Sequence variants of a minibinder against Acetobacter pasteurianus ParA/MinD

The target is the plasmid partitioning family protein ParA/MinD from Acetobacter pasteurianus.

Target sequence: MKTGKIVVISKLKGGSGATTLTRELATSALDAGKSVAIIDLDAQGSLTNWWNRRTAATPDAGPKLIQLSPENLPDMTEKLRGKFDLVLIDTPPSTHDALRKIASKADMAVIPTKPTPDDLDAVGPVIRQLRGVVPMAFVISQITNKGSVHRTGTDIR

Starting binder sequence: MRLLFFLEIYKQIQAFLKSEDKSEIKSVEIKPDDKDKDPIFTIGFEPANSDIDDNEFIAFLRSPR

All structures and binding outcomes described here are computed predictions, and none has been measured.

1. The binder replacements F6→H, F16→Y and R62→A rank about level with the parent sequence (the best design so far), which is retained. In the first helix, H6 keeps target E24 but loses L21, and Y16 keeps target M108 but loses P135. In the second helix, A62 gives up a salt bridge to target D121, which therefore appears dispensable.

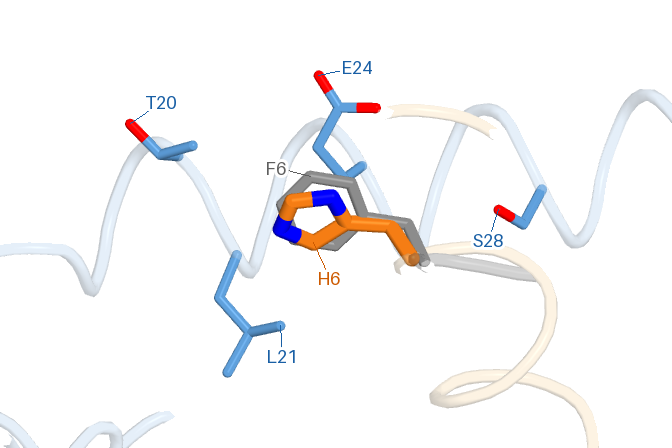
F6→H near target L21 and E24, with the old side chain in gray, the new one in orange and target residues in blue. Only one of the repeated predictions is pictured each time, with dashes for its possible hydrogen bonds; the text follows the consensus of the predictions, so the two can differ.

2. L3→A with Y10→E weakens the modelled interaction and is dropped. Y10 lies against target S28, A29 and A32, whereas E10 keeps only A29 and forms a salt bridge with target K34. The charge pair may not repay the lost ring surface, although peripheral position 3 also changes.

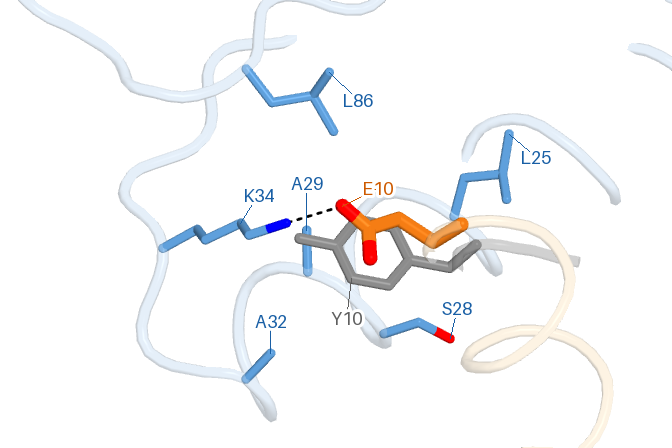
Y10→E beside target S28, A29, A32 and K34.

3. L3→R and I13→L leave predicted affinity essentially unchanged, and the parent sequence stays. R3 has no stable partner. L13 extends from target M108 to L25 and V110, while binder F45 loses M108, so the nonpolar contact may simply be redistributed.

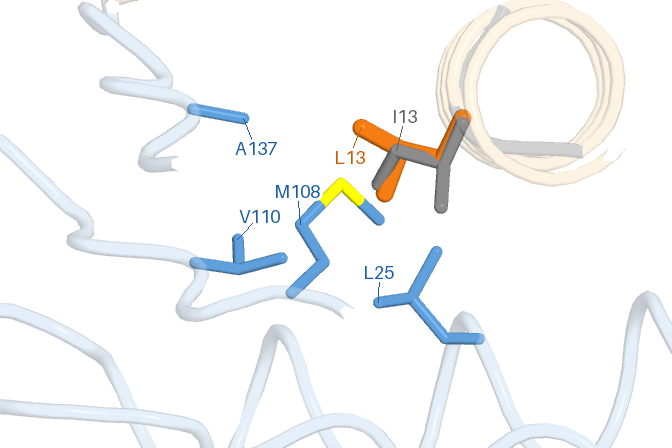
I13→L among target L25, M108 and V110.

4. G44→V with I58→K ranks higher and becomes the parent sequence. V44, in the binder strand that pairs with the target, keeps its backbone hydrogen bond to target F138. K58 only grazes target V123, which I58 contacted firmly. The contacts do not explain the gain, though valine favors a β-strand far more than glycine does.

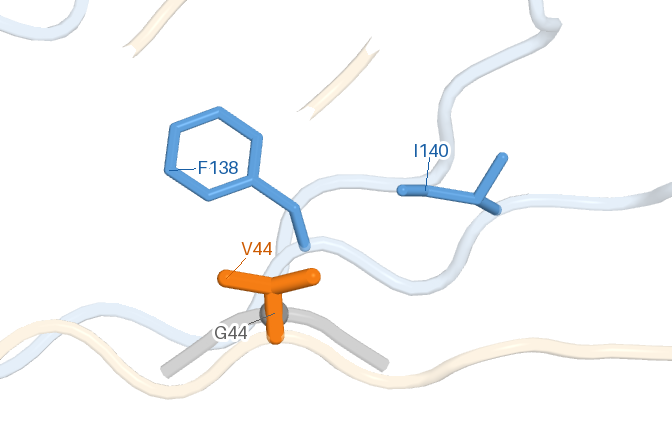
G44→V next to target F138 and I140.

5. The combination of L3→Y, F41→Y and R65→Q is predicted to stabilize the complex and is carried forward. Y41 preserves the strand's aromatic contact with target V139 and S141, while Y3 and Q65 have no lasting partners. Binder I40 gains target T144 and binder P64 gains target I140, but no single replacement can be credited.

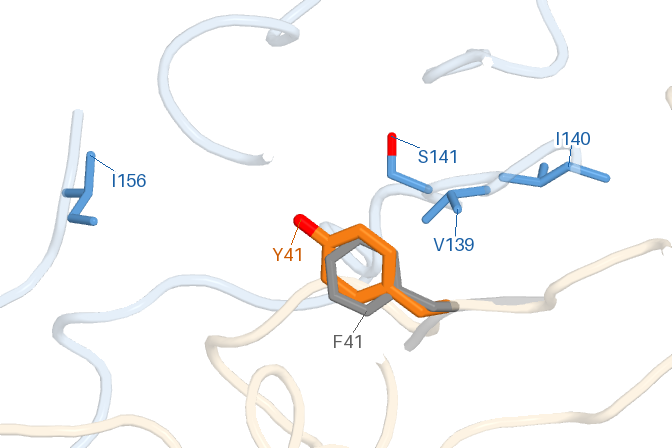
F41→Y alongside target V139 and S141.

6. With D38→N and A48→K, the binder is less likely to bind, by the model, and neither is kept. N38, like the aspartate, only brushes target T144. K48 retains the backbone hydrogen bond to target G132 and spreads further over the G132–P135 loop, while binder P64 loses target I140. The cause of the decline is unclear.

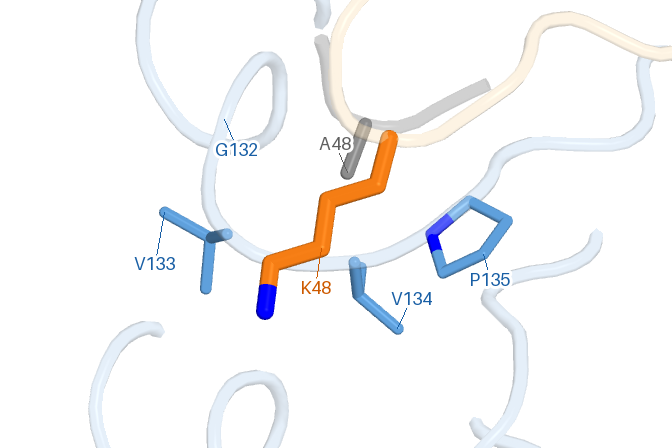
A48→K at the target loop from G132 to P135.

7. A48→E and K58→I produce no appreciable change in rank and are not adopted. E48 covers the same target loop as K48 did, and I58 meets target V123 as the lysine does in the parent sequence. Gains at target R151 and T152 accompany losses at L120 and I140, and may offset them.

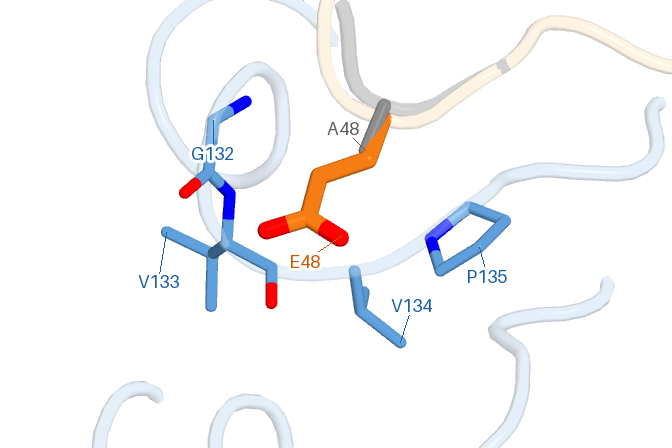
A48→E against target G132, V133, V134 and P135.

8. P47→S with R62→N is expected to reduce affinity and is set aside. Loop position 47 remains marginal to target P135. N62 largely withdraws from target L120, and binder L61 loses it too. Since alanine was tolerated at 62 in variant 1, the lost arginine alone is an incomplete explanation.

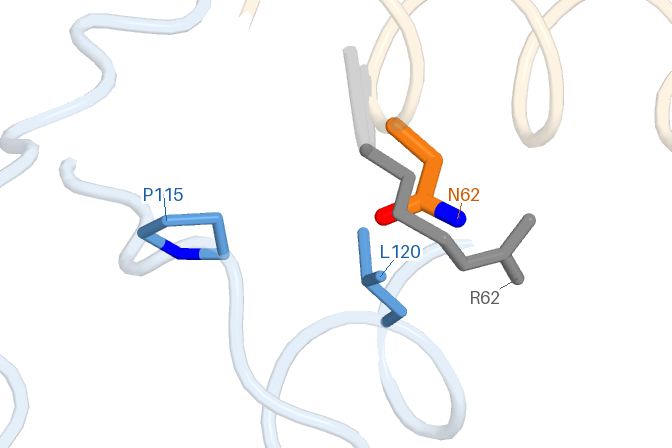
R62→N near target P115 and L120.

9. Pairing D38→N with K58→I ranks lower, so the parent sequence stands. Both positions keep their contacts, but binder I40, L61 and P64 lose target T144, L120 and I140, respectively. K58→I was part of a neutral variant earlier, so the effect may depend on the combination.

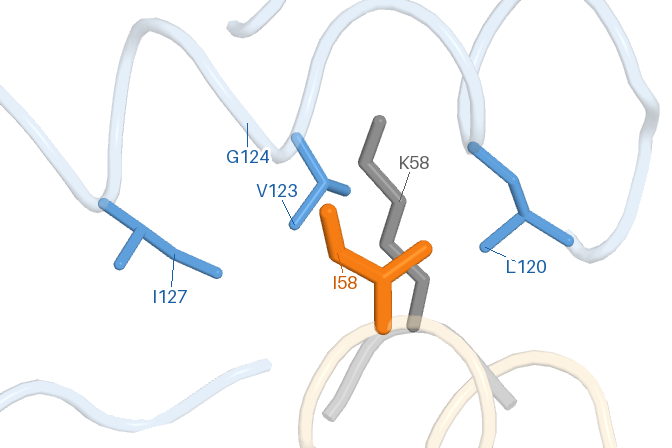
K58→I facing target L120, V123 and I127.

10. Y10→R with F16→L makes the binder far less likely to bind, by the model, and is discarded. In the parent sequence, Y10 rests on target S28 and A29, and F16 on target M108 and P135. The variant cannot be placed reliably, so its contacts are unknown. Removing both rings plausibly leaves the first helix poorly anchored.

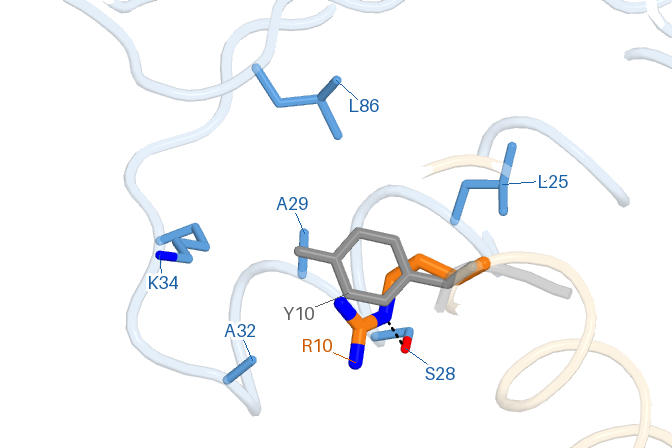
Y10→R in the region of target S28, A29 and K34.

11. F45→T and A48→T are predicted to destabilize the complex greatly and are not retained. T45 still touches target A137 but no longer reaches M108, and binder I43 loses target V139. T48 keeps its backbone bond to target G132 while losing V134 and P135. Smaller nonpolar coverage at both sites is a likely cause.

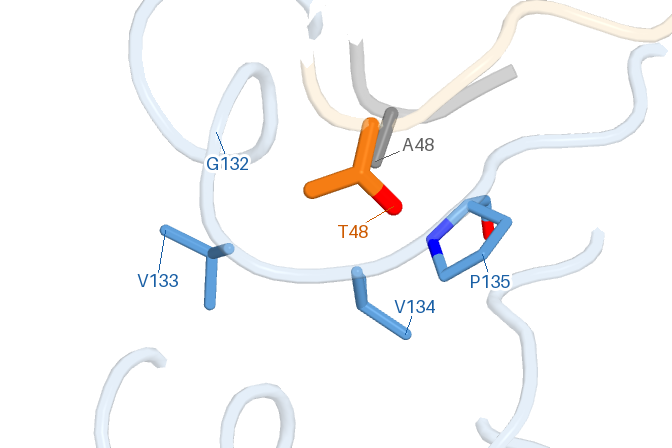
A48→T beside target G132, V134 and P135.

12. The variant carrying F6→K and E46→D ranks lower and is dropped. K6 touches target E24 without forming a salt bridge and loses L21. D46 preserves both the salt bridge to target R131 and the backbone bond to M136. Position 6 is thus the more visible change, though H6 lost L21 without an overall penalty.

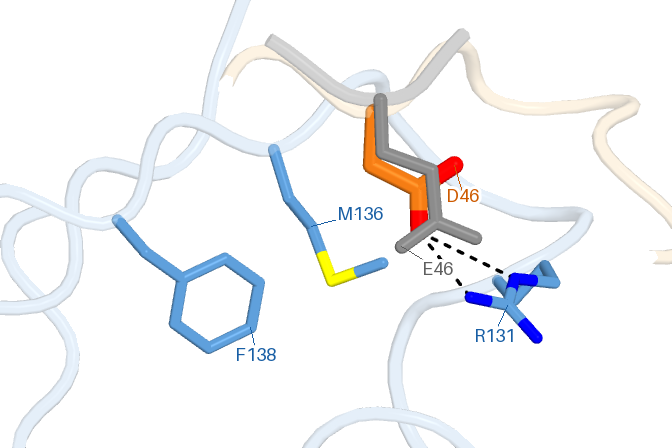
E46→D with target R131, M136 and F138.

13. For R2→Y with S50→E, the modelled interaction gets weaker, and the parent sequence is kept. R2, near the binder's N terminus, hydrogen-bonds to target T27 and forms a salt bridge with D31, whereas Y2 holds no consistent contact. E50 remains only loosely near target R131. The loss of the arginine's polar contacts is a plausible cause.

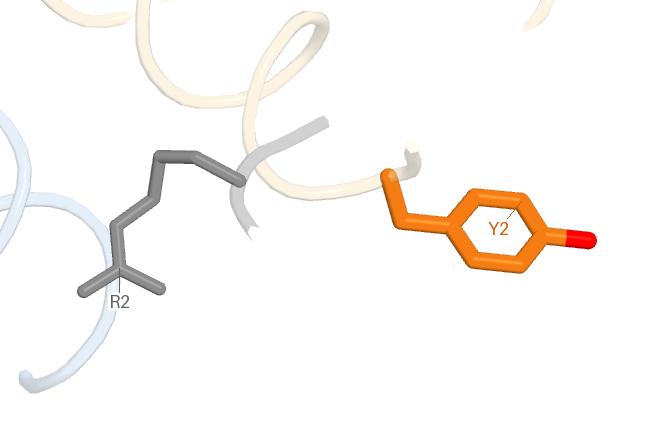
R2→Y, with the old binder superposed on the new pose and no target residue near enough to be drawn.

14. Together, F6→E, D36→G and I40→V are expected to reduce affinity sharply, and none is kept. E6 loses target L21 and brings a negative charge close to target E24, probably causing repulsion. G36 and V40 both lose touch with target T144, although V40 maintains its backbone bond to target Q142.

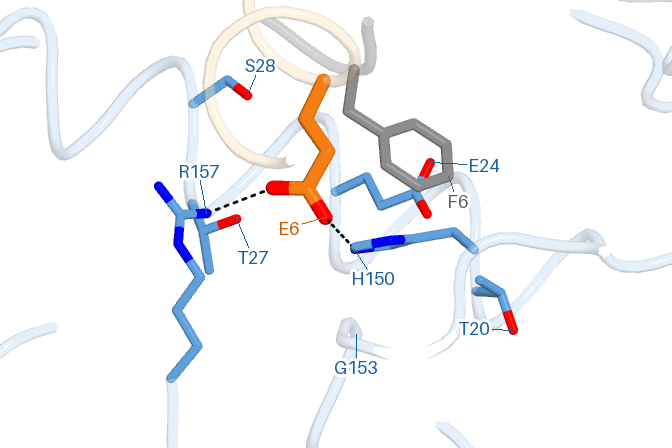
F6→E near target T20, E24 and S28.

15. P39→I with E46→L strengthens the modelled interaction and gives the new parent sequence. L46 trades the salt bridge to target R131 for nonpolar contact with I127 and F138, while keeping M136, which suggests that this site suits a hydrophobic side chain. I39 touches the target only lightly, but replacing proline may help extend the strand, as binder D38 gains a backbone hydrogen bond to target T144.

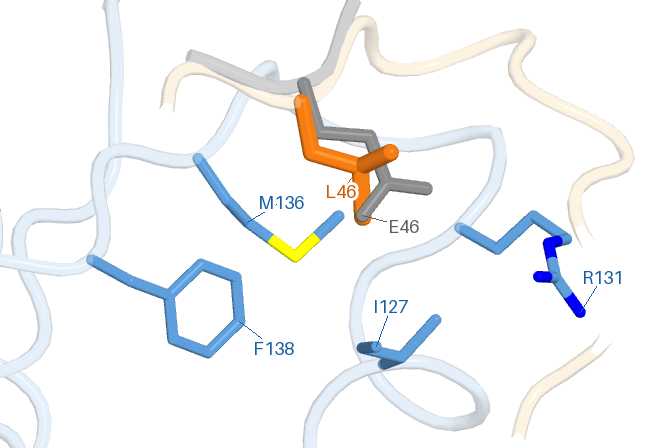
E46→L among target I127, R131, M136 and F138.

16. F5→L and D38→N have little effect on predicted affinity and are not carried forward. Neither residue at position 5 engages the target steadily. N38 keeps the backbone-to-backbone bond with target T144 but loses a further hydrogen bond to it, apparently at little cost in this background.

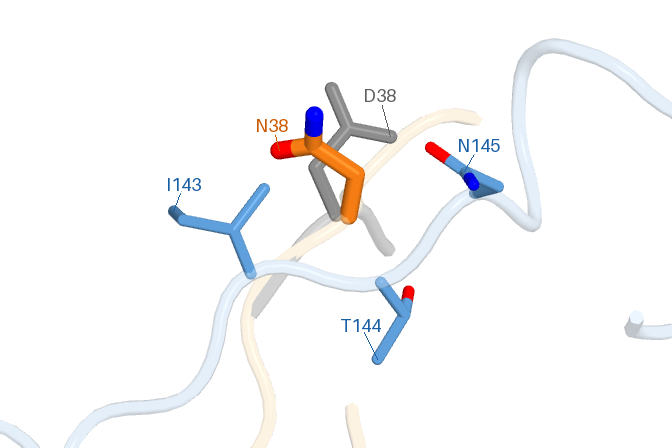
D38→N next to target I143, T144 and N145.

17. F6→Y with F57→Y ranks lower, leaving the parent sequence in place. Y6 holds target L21 and E24 but loses T20. Y57 keeps target V123, I127 and F138, while binder S50 loses its hydrogen bond to target R131. The added hydroxyls may be poorly accommodated in these largely nonpolar sites.

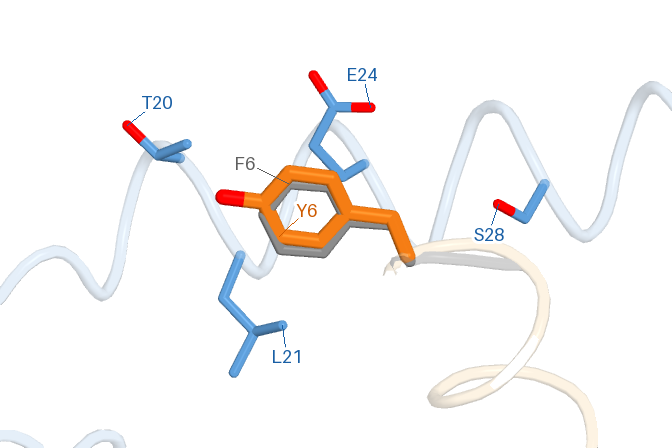
F6→Y beside target T20, L21 and E24.

18. M1→L and D51→W are predicted to destabilize the complex and are not adopted. Position 1 has no stable partner before or after. W51 loses the aspartate's faint contact with target R131, and the S50 bond to that arginine again disappears, so the bulky ring may disturb this binder loop.

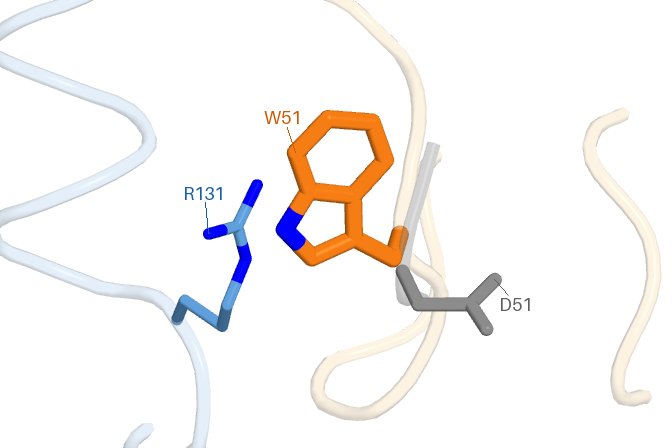
D51→W near target R131.

The best design is variant 15, which carries L3→Y, P39→I, F41→Y, G44→V, E46→L, I58→K and R65→Q. It ranks far higher than the starting binder, and its interface is predicted with confidence.

Final binder sequence: MRYLFFLEIYKQIQAFLKSEDKSEIKSVEIKPDDKDKDIIYTIVFLPANSDIDDNEFKAFLRSPQ

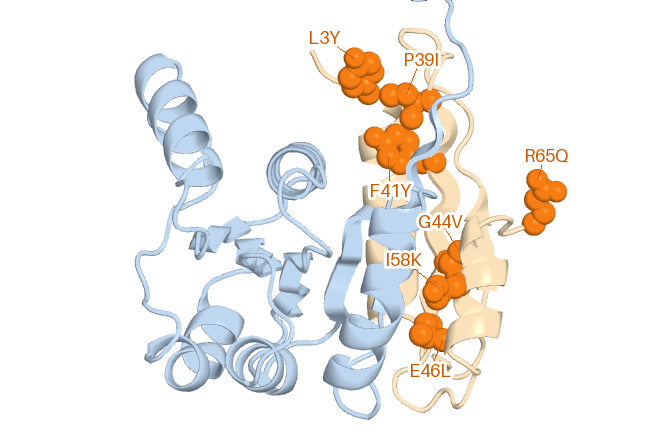
The final complex, with the target in pale blue, the binder in pale orange and side chains that differ from the start as orange spheres.

The predictions favor a binder strand that pairs with target M136–T144 through backbone hydrogen bonds from positions 38, 40, 42, 44 and 46. They prefer aromatic rings at 41 and 45, valine at 44 and leucine at 46, with alanine sufficient at 48 against the adjoining target loop.

In the first helix, the model favors phenylalanine at 6 against target L21, tyrosine at 10 against target S28 and A29, and an aliphatic residue at 13 and an aromatic one at 16 against target M108. In the second, nonpolar F57 and L61 cover target V123 and F138. Charges fit at the margins, where binder R2 pairs with target E24 and D31, binder D54 with target R128 and R131, and binder K58 with target D121.

The predictions disfavor an acid at 6 beside target E24, loss of the rings at 10 or 45, removal of R2 and bulk at 51. Because every variant combines replacements, these position-by-position preferences remain inferences.